# Reading a helical binder against a HIT family protein, one replacement at a time

The surface to be covered is a mixed one: a greasy patch on the target's helices, edged by acidic side chains and bordered by loops that carry aromatic rings and an arginine. It belongs to a HIT family protein from an Ignavibacteria bacterium. HIT proteins take their name from a histidine triad motif and typically act on nucleotides.

The target's sequence is: MSAKEKNFCGICESIELIGKNKHRFFVAELETGYIILGDRQYFRGYTVFLCKKHVTELHLLEKNFREKYFKELCFVSEAVYNCFLPHKLNYEILGNIYPHLHCHIFPRYPDDPGFKDPVWFKVSELAKSDKHIPGEDELQFLKNILLTELEKTKGIYIVNKVRF

The binder is a minibinder of 64 residues, and it begins as: MSDELTPEQRELYEKAVEQIRKKYDGPLASWKIRIVRRILRNDPNFDKELYAKYLKKIYGIDID

The predicted pose of the binder on its target:
């Protein structure tokens, strides 16, 4: 894949910003991916695990890397669950707009509008509202609690982390 | 066991929930309400001092 395709990939652009210390929502780097908070926190704890490799499908990952990616996704999920205390986590590996492999993790609560529907079905406009972009103090709090739970997770290896 | 609050804890919980629901709805409220319950139950694996500090500082929610 050419640099031109990398420049059009929103996930690769996020990874480039992380490498330059310019990604406002970066939390931690693991061996196979990067953990960022979603930039709208309507669904509290909305987190994205970005795959380091620019591949479009799970089965295209080398076998050992793919197994570690799933293992690390479980570590991220555990930390998100412990921080945000949801009724259920929803995991979404879609990619129709940005095919570069990434997994959305949405904490869901029974009282939420559209709880019985997938996240993107009815509430996507609410979730995308600019009013749910966290301010700096709130963002630092969310990053701190998530990083703390990641650091408690047995077996995790954190390559790099946000500095406060 | 994790569901039960003492009468004193329940009064604090209900006051905090009232504060939260005046300002927030949906998942914005749901998460904070669950944090309040965990703080009041004194769960040993939960950093209640950190969460209570930030509930007050960022969201103006008092649990006392």
């Amino acid at each position: 894949m050419s640099a031109k395709e990398k420049n059009f990939c929103g996930i690769c652009e996020s990874i480039e910003l992380i490498g330059k210390n310019k990604h406002r929502f970066f939390v931690a780097e693991l061996e196979t991916g990067y953990i960022i908070l979603g930039d709208r926190q309507y669904f509290r704890g909305y987190t994205v695990f970005l795959c380091k490799k620019h591949v479009t499908e799970l089965h295209l990952l080398e076998k050992n890397f793919r197994e570690k990616y799933f293992k690390e996704l479980c570590f991220v999920s555990e930390a998100v669950y412990n921080c945000f205390l949801p009724h259920k986590l929803n995991y979404e590996i879609l990619g129709n707009i940005y095919p570069h492999l990434h997994c959305h993790i949405f904490p869901r609560y029974p009282d939420d509008p559209g709880f019985k529907d997938p996240v993107w079905f009815k509430v996507s406009e609410l979730a995308k509202s600019d009013k749910h972009i966290p301010g700096e103090d709130e963002l630092q709090f969310l990053k701190n609690i998530l990083l703390t739970e990641l650091e408690k997770t047995k077996g995790i290896y954190i390559v790099n982390k946000v500095r406060f | 066991m994790s569901d039960e609050l003492t009468p004193e804890q329940r009064e604090l919980y209900e006051k905090a929930v009232e504060q939260i629901r005046k300002k927030y709805d949906g998942p914005l409220a749901s998460w904070k309400i669950r944090i309040v319950r965990r703080i009041l139950r004194n769960d040993p694996n939960f950093d209640k001092e950190l969460y209570a500090k930030y509930l007050k500082k960022i969201y103006g929610i008092d649990i006392d």

Both the structures and the direction of every change in binding come from computation; no experiment has confirmed them.

In the starting model, the binder's second and third helices do the touching. From helix 2, Pro27 and Leu28 meet the target loop around Tyr42 and Phe43, Ser30 rests on Tyr109, and Trp31 reaches into a pocket lined by Arg44, Phe84, Tyr109, Phe141, Leu142 and Ile145. Arg34 and Arg38 lie along Leu85, while Lys32 sits near Arg44, a like charge. From helix 3, Tyr51, Tyr54, Ile58 and Tyr59 line up along the target helix that carries Glu138, Phe141 and Ile145. Each design below changes the best one so far, called the parent.

1. Is the interaction with the target likely to be reinforced by leucine in place of Trp31, in the middle of helix 2? No, it is likely undermined, and by a large margin. In the parent, Trp31 touches six target residues, among them Phe84, Tyr109 and Phe141, and its side chain hydrogen-bonds to the backbone of Cys83. With leucine the model finds no docking it can trust, so no new contacts can be read. Leucine is greasy too, but it is smaller, has no aromatic ring and cannot form that hydrogen bond, which probably accounts for the loss. The parent stays as it was.

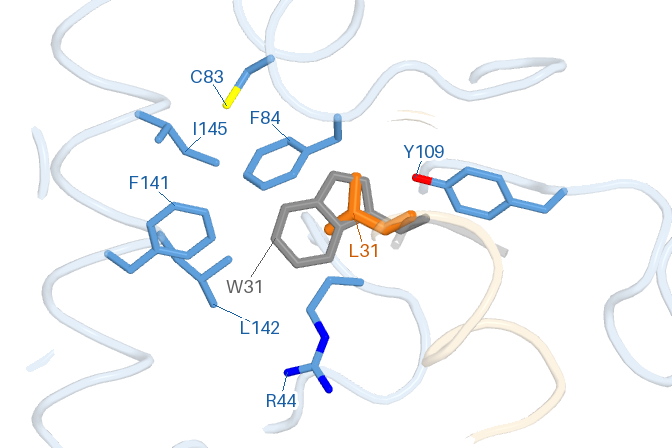
Leucine in place of the binder's Trp31, with target residues Arg44, Cys83, Phe84, Tyr109, Phe141, Leu142 and Ile145; the old side chain is gray, the new one orange and the target blue. These views use one predicted model apiece and draw its polar contacts as dashes; the text follows the consensus of the predictions, so the two can differ.

2. What consequence does isoleucine in place of Val17, on helix 1, have for the binding of the binder to the target? Predicted binding becomes much weaker. That is surprising on its face, since Val17 has no steady contact with the target and isoleucine is only slightly larger. The modelled complex loses its well-defined docking all the same, and the contacts do not say why. The replacement is not kept.

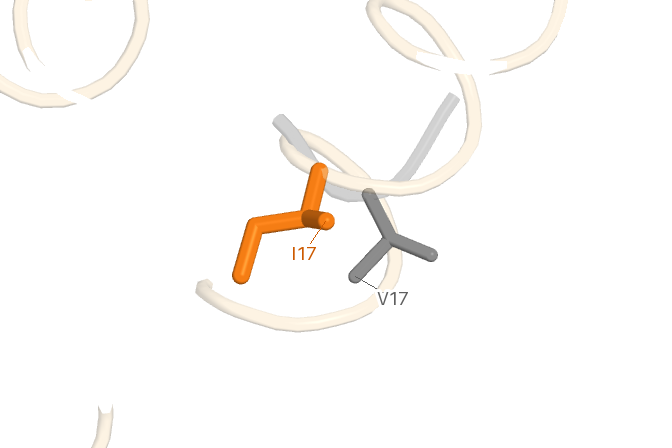
Isoleucine in place of the binder's Val17, laid onto the parent's pose; no target residue is close enough to be drawn.

3. Suppose there is budget only for variants that improve binding. Does a double replacement on helix 2, asparagine in place of Trp31 and tryptophan in place of Arg34, qualify? It doesn't; predicted binding goes down sharply. The parent's Trp31 fills the pocket around Phe84 and Phe141, while Arg34 lies on Leu85 and Tyr109 and hydrogen-bonds to the backbone of Leu85. The new pair has no reliable docking. Small, polar asparagine is likely a poor substitute in a greasy pocket, as leucine's failure there also suggests, but the two changes came together and their shares cannot be separated. The parent is unchanged.

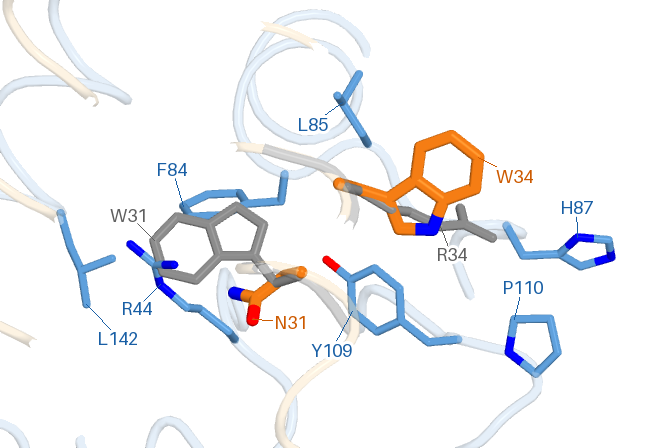
Asparagine in place of Trp31 and tryptophan in place of Arg34 on the binder, with target residues Arg44, Phe84, Leu85, His87, Tyr109, Pro110 and Leu142.

4. Is the interaction likely to be reinforced by phenylalanine in place of Tyr51, on helix 3? No, likely undermined, and heavily. Tyr51 lies against the target's Phe141 and Ile145, both greasy, and phenylalanine keeps the ring while dropping only the hydroxyl. No hydrogen bond from that hydroxyl to the target appears in the parent, so the contacts do not explain why the predicted docking dissolves. Tyr51 stays.

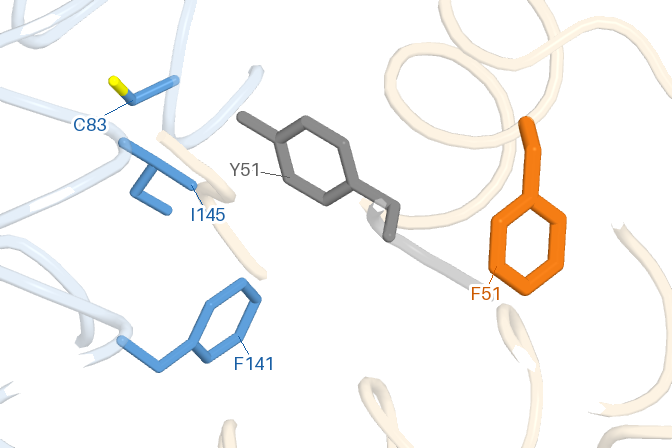
Phenylalanine in place of the binder's Tyr51, laid onto the parent's pose, with target residues Cys83, Phe141 and Ile145.

5. What consequence does glutamate in place of the same Tyr51 have for binding? Binding is predicted to become much weaker. The tyrosine's ring against Phe141 and Ile145 gives way to a shorter, negatively charged chain, and again no dependable pose emerges. A charge facing two greasy residues is probably unwelcome, though the loss with phenylalanine shows that greasiness alone does not satisfy this position either. The parent carries on.

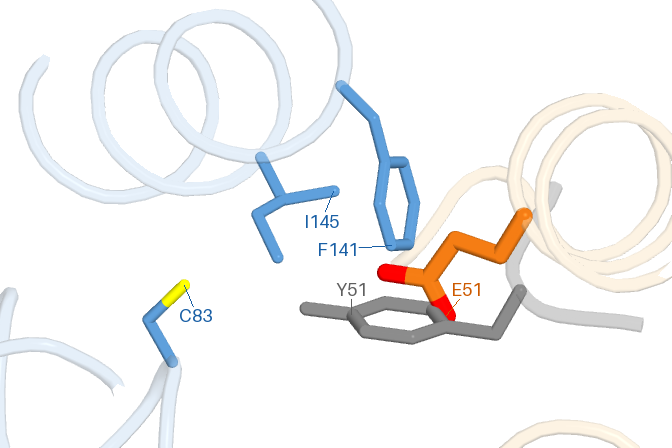
Glutamate in place of the binder's Tyr51, with target residues Cys83, Phe141 and Ile145.

6. With money only for improvements, does lysine in place of Arg21, on helix 1, together with phenylalanine in place of Tyr51 qualify? It doesn't; binding is expected to fall a long way. Arg21 merely grazes the target's Asp111, and lysine keeps its positive charge. Tyr51 is the more engaged of the two, resting on Phe141 and Ile145, and phenylalanine there also fares badly by itself. That makes the tyrosine change a sufficient suspect, while the effect of Lys21 remains unknown. Neither replacement is carried forward.

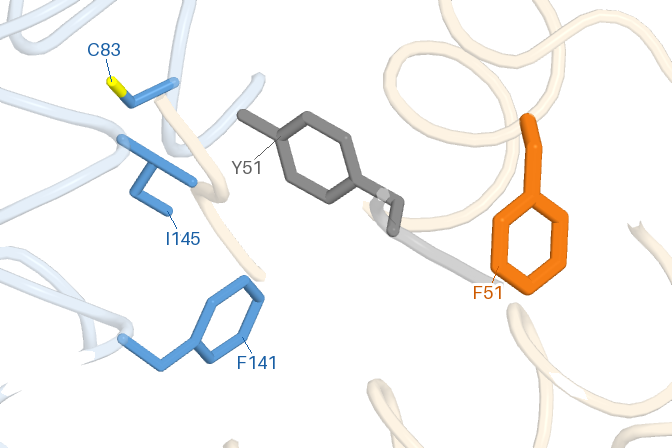
Phenylalanine in place of the binder's Tyr51, from the design that also changes Arg21, laid onto the parent's pose, with target residues Cys83, Phe141 and Ile145.

7. Is the interaction likely to be reinforced by lysine in place of Arg34, on helix 2, along with aspartate in place of Tyr51, on helix 3? No, likely undermined, and again by a wide margin. Arg34 holds the backbone of Leu85 by a hydrogen bond and lies across Leu85 and Tyr109; Tyr51 covers Phe141 and Ile145. With both changed, the docking can no longer be modelled with confidence. Aspartate, like glutamate, puts a negative charge where the target is greasy, which may be reason enough. What lysine does at position 34 stays open. The parent is kept.

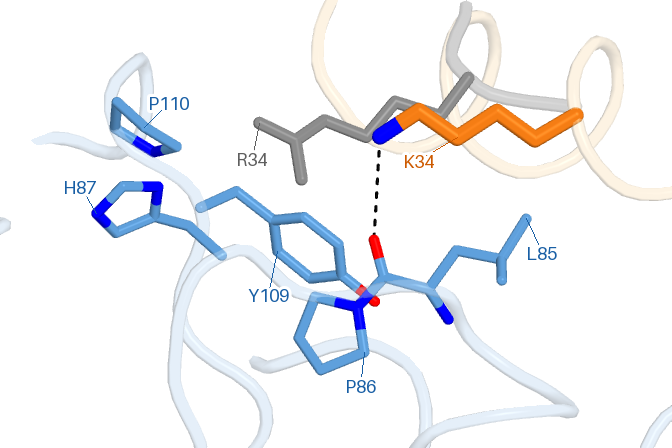
Lysine in place of the binder's Arg34, from the design that also changes Tyr51, with target residues Leu85, Pro86, His87, Tyr109 and Pro110.

8. What consequence does tryptophan in place of Tyr59, near the end of helix 3, have for binding? Predicted binding becomes much weaker. Tyr59 hydrogen-bonds to both Arg44 and Glu138 of the target and rests on Glu138. Tryptophan is aromatic too, but it is bulkier and has no hydroxyl, so a lost hydrogen bond is a plausible cause. With no settled pose, that cannot be checked here. Tyr59 remains in the parent.

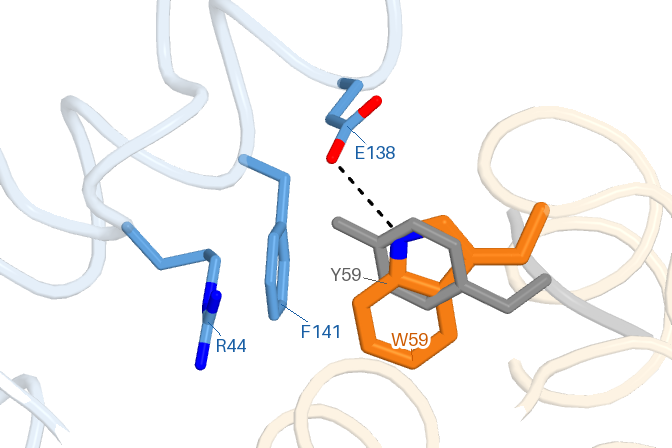
Tryptophan in place of the binder's Tyr59, with target residues Arg44, Glu138 and Phe141.

9. If only improvements can be paid for, does isoleucine in place of Val17, on helix 1, joined by glycine in place of Asn42, in a loop, qualify? It qualifies; predicted binding goes up. Neither position has a steady contact with the target before or after, so the interface does not explain the gain. Isoleucine alone did badly in the earlier parent, which suggests that glycine matters to this pair, but glycine has not been tried by itself. Both replacements are carried forward, and the parent now has Ile17 and Gly42.

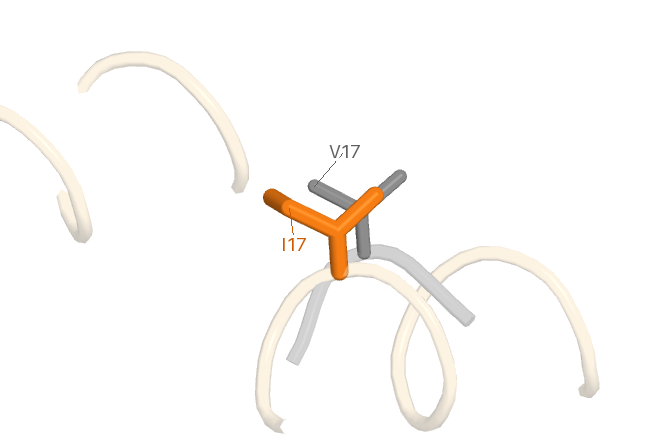
Isoleucine in place of the binder's Val17, from the design that also changes Asn42; no target residue is close enough to be drawn.

10. Is the interaction likely to be reinforced by asparagine in place of Ile35 and lysine in place of Arg38, both on helix 2? No, likely undermined, and severely. In the new parent, Ile35 just brushes Cys83 and Leu85, while Arg38 lies on Leu85 and hydrogen-bonds to the backbone of Asn82. After the change the model commits to no docking. Putting a polar side chain in place of a greasy one at position 35 may hurt, and so may losing the arginine; the pair does not tell them apart. Neither is kept.

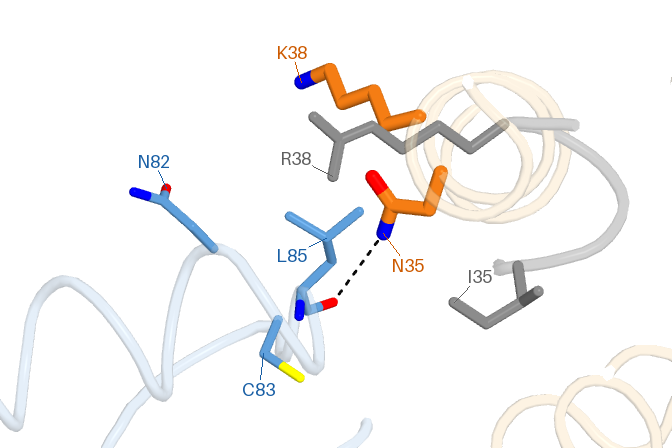
Asparagine in place of Ile35 and lysine in place of Arg38 on the binder, with target residues Asn82, Cys83 and Leu85.

11. What consequence does tryptophan in place of Tyr59 have in this new parent? Binding is predicted to become weaker, though the loss is less drastic than before. This time the pose holds and can be read. Trp59 still rests on Glu138 and adds Phe141, but the hydrogen bonds to Arg44 and Glu138 are gone, and Trp31 gives up its own contact with Phe141. The extra greasy contact probably does not repay the lost polar ones. Tyr59 stays.

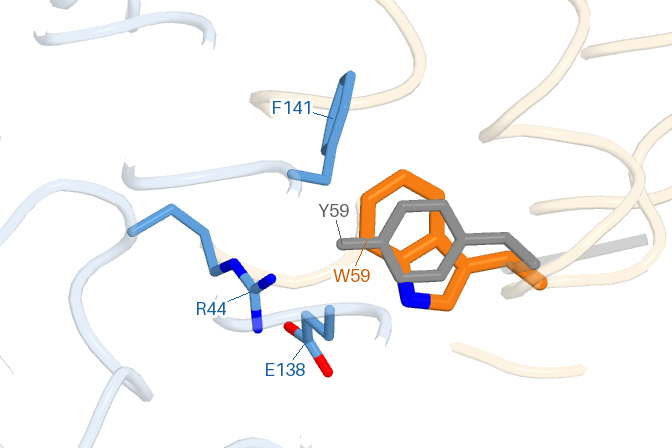
Tryptophan in place of the binder's Tyr59 in the newer parent, with target residues Arg44, Glu138 and Phe141.

12. Only improvements are worth ordering: does arginine in place of Leu50, on helix 3, qualify? It doesn't; predicted binding goes down. Yet the interface seems to gain, for Leu50 only skims Asn144 and Ile145, whereas Arg50 hydrogen-bonds to Asn144 and Thr148. More hydrogen bonds do not guarantee a better score for the whole design, and the contacts listed do not reveal the cost. The parent keeps Leu50.

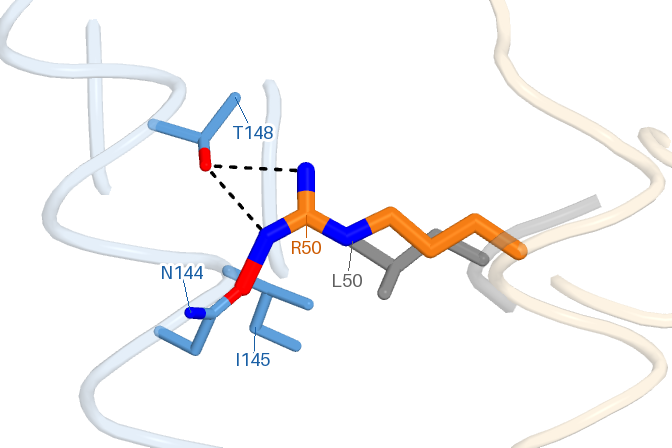
Arginine in place of the binder's Leu50, with target residues Asn144, Ile145 and Thr148.

13. Is the interaction likely to be reinforced by leucine in place of Lys32, on helix 2? Yes, likely reinforced. Lys32 sits close to the target's Arg44, positive beside positive, and Leu32 has no steady contact at all. Removing that repulsion is the likeliest reason for the gain. Nearby, Leu28 shifts from Tyr42 to Arg44, and Ser30 trades a hydrogen bond with Asp111 for one with Asp112, while Arg38 loses its bond to the backbone of Asn82. Leu32 joins Ile17 and Gly42 in the parent.

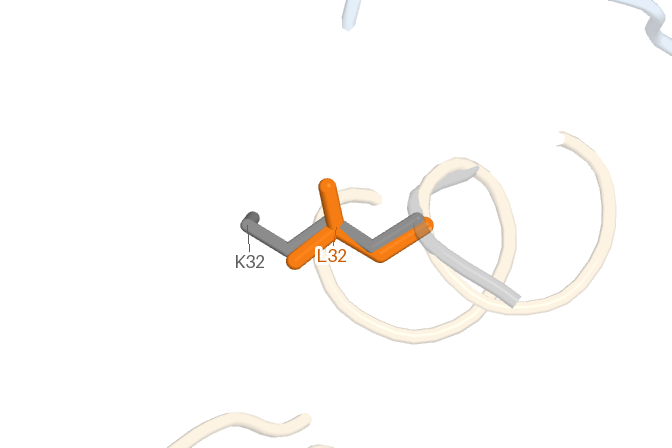
Leucine in place of the binder's Lys32; no target residue is close enough to be drawn.

14. What consequence do glutamine in place of Pro27 and alanine in place of Ser30, both on helix 2, have for binding? Predicted binding becomes much weaker. Gln27 looks busy, hydrogen-bonding to Asp112 and to the backbones of Arg44 and Pro107, but it no longer touches Tyr42. Ala30 still rests on Tyr109 but, lacking a hydroxyl, drops the hydrogen bond to Asp112, and Leu28 leaves Arg44. Those losses may outweigh the new bonds, though which replacement does the harm is unresolved. The parent keeps Pro27 and Ser30.

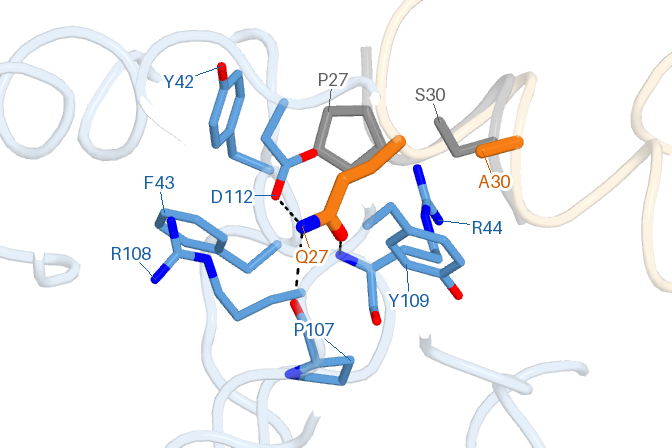
Glutamine in place of Pro27 and alanine in place of Ser30 on the binder, with target residues Tyr42, Phe43, Arg44, Pro107, Arg108, Tyr109 and Asp112.

15. For a budget reserved for improvements, does glutamine in place of Ala29, on helix 2, with aspartate in place of Glu49, on helix 3, qualify? It doesn't; predicted binding is flat. None of these side chains, old or new, has a steady contact with the target, and aspartate keeps glutamate's negative charge, so a near-neutral result is unsurprising. The parent is not replaced.

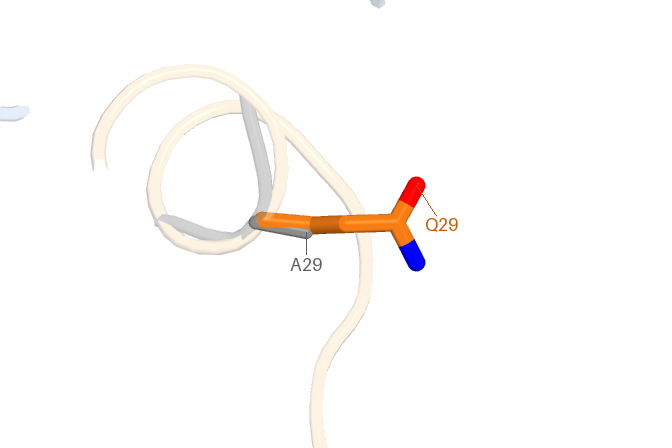
Glutamine in place of the binder's Ala29, from the design that also changes Glu49; no target residue is close enough to be drawn.

16. Is the interaction likely to be reinforced by phenylalanine in place of both Arg34, on helix 2, and Tyr59, on helix 3? No, likely undermined, and by a large margin. Arg34 hydrogen-bonds to the backbone of Leu85, and Tyr59 hydrogen-bonds to Glu138 while resting on Glu138 and Phe141. Phenylalanine's side chain can make neither hydrogen bond, a likely part of the trouble, and the modelled docking is lost. The two effects remain entangled, and the parent stands.

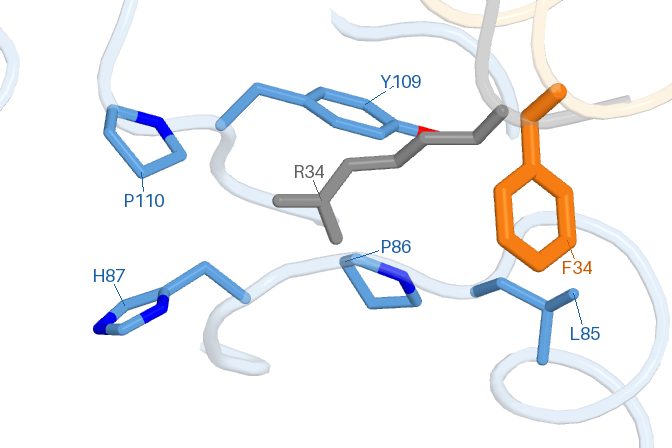
Phenylalanine in place of the binder's Arg34, from the design that also changes Tyr59, with target residues Leu85, Pro86, His87, Tyr109 and Pro110.

17. What consequence do methionine in place of Leu28, on helix 2, and aspartate in place of Asn45, in a loop, have for binding? None to speak of; predicted binding is about unchanged. Met28 rests on Arg44 just as leucine does, both being greasy and similar in size. The backbone of residue 45 now hydrogen-bonds to Lys152, and Arg38 and Tyr59 gain bonds to the backbone of Asn82 and to Arg44. Against that, Pro27 leaves Phe43 and Trp31 leaves Ile145, so gains and losses may roughly cancel. Neither replacement is adopted.

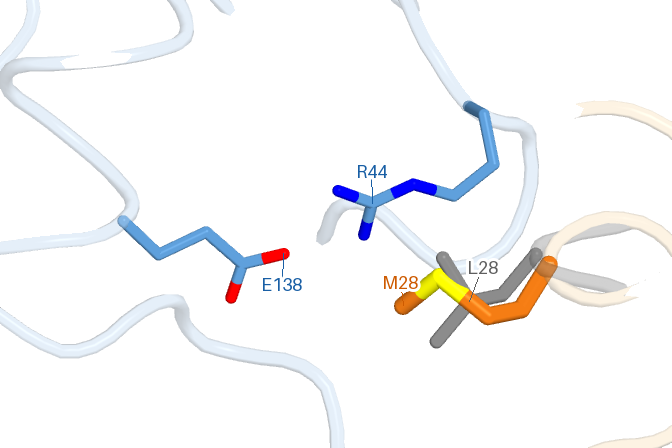
Methionine in place of the binder's Leu28, from the design that also changes Asn45, with target residues Arg44 and Glu138.

The best design is therefore the parent with Ile17, Gly42 and Leu32, predicted to be far better than the starting one. Its sequence is: MSDELTPEQRELYEKAIEQIRKKYDGPLASWLIRIVRRILRGDPNFDKELYAKYLKKIYGIDID

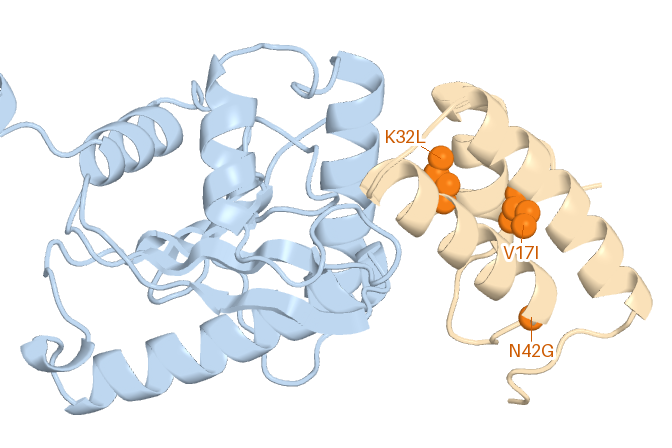
The whole complex, target in pale blue and binder in pale orange, with the side chains that differ from the start shown as orange spheres.

What does this target want from a binder? The predictions favor a large aromatic residue at position 31, able to fill the greasy pocket and hydrogen-bond to the backbone of Cys83; leucine fails there alone, and asparagine fails alongside another change. They favor tyrosine at 51, where phenylalanine and glutamate each fail alone, and tyrosine at 59, where tryptophan loses twice and the hydrogen bonds to Glu138 and Arg44 seem to matter. Tyr54 and Ile58 also touch Phe141, but they are never varied.

Arginine at 34 and 38, and proline and serine at 27 and 30, look worth keeping, more tentatively, because each was changed only together with something else. Position 28 seems to accept either leucine or methionine. Near Arg44, a positive charge on the binder is best avoided, as the gain from Leu32 suggests. Negative charge facing Phe141 and Ile145 also looks unwise. Two cautions remain: added hydrogen bonds, as at positions 50 and 27, need not bring a predicted gain, and residues far from the interface, such as 17 and 42, can still shift the prediction for reasons the contacts do not show.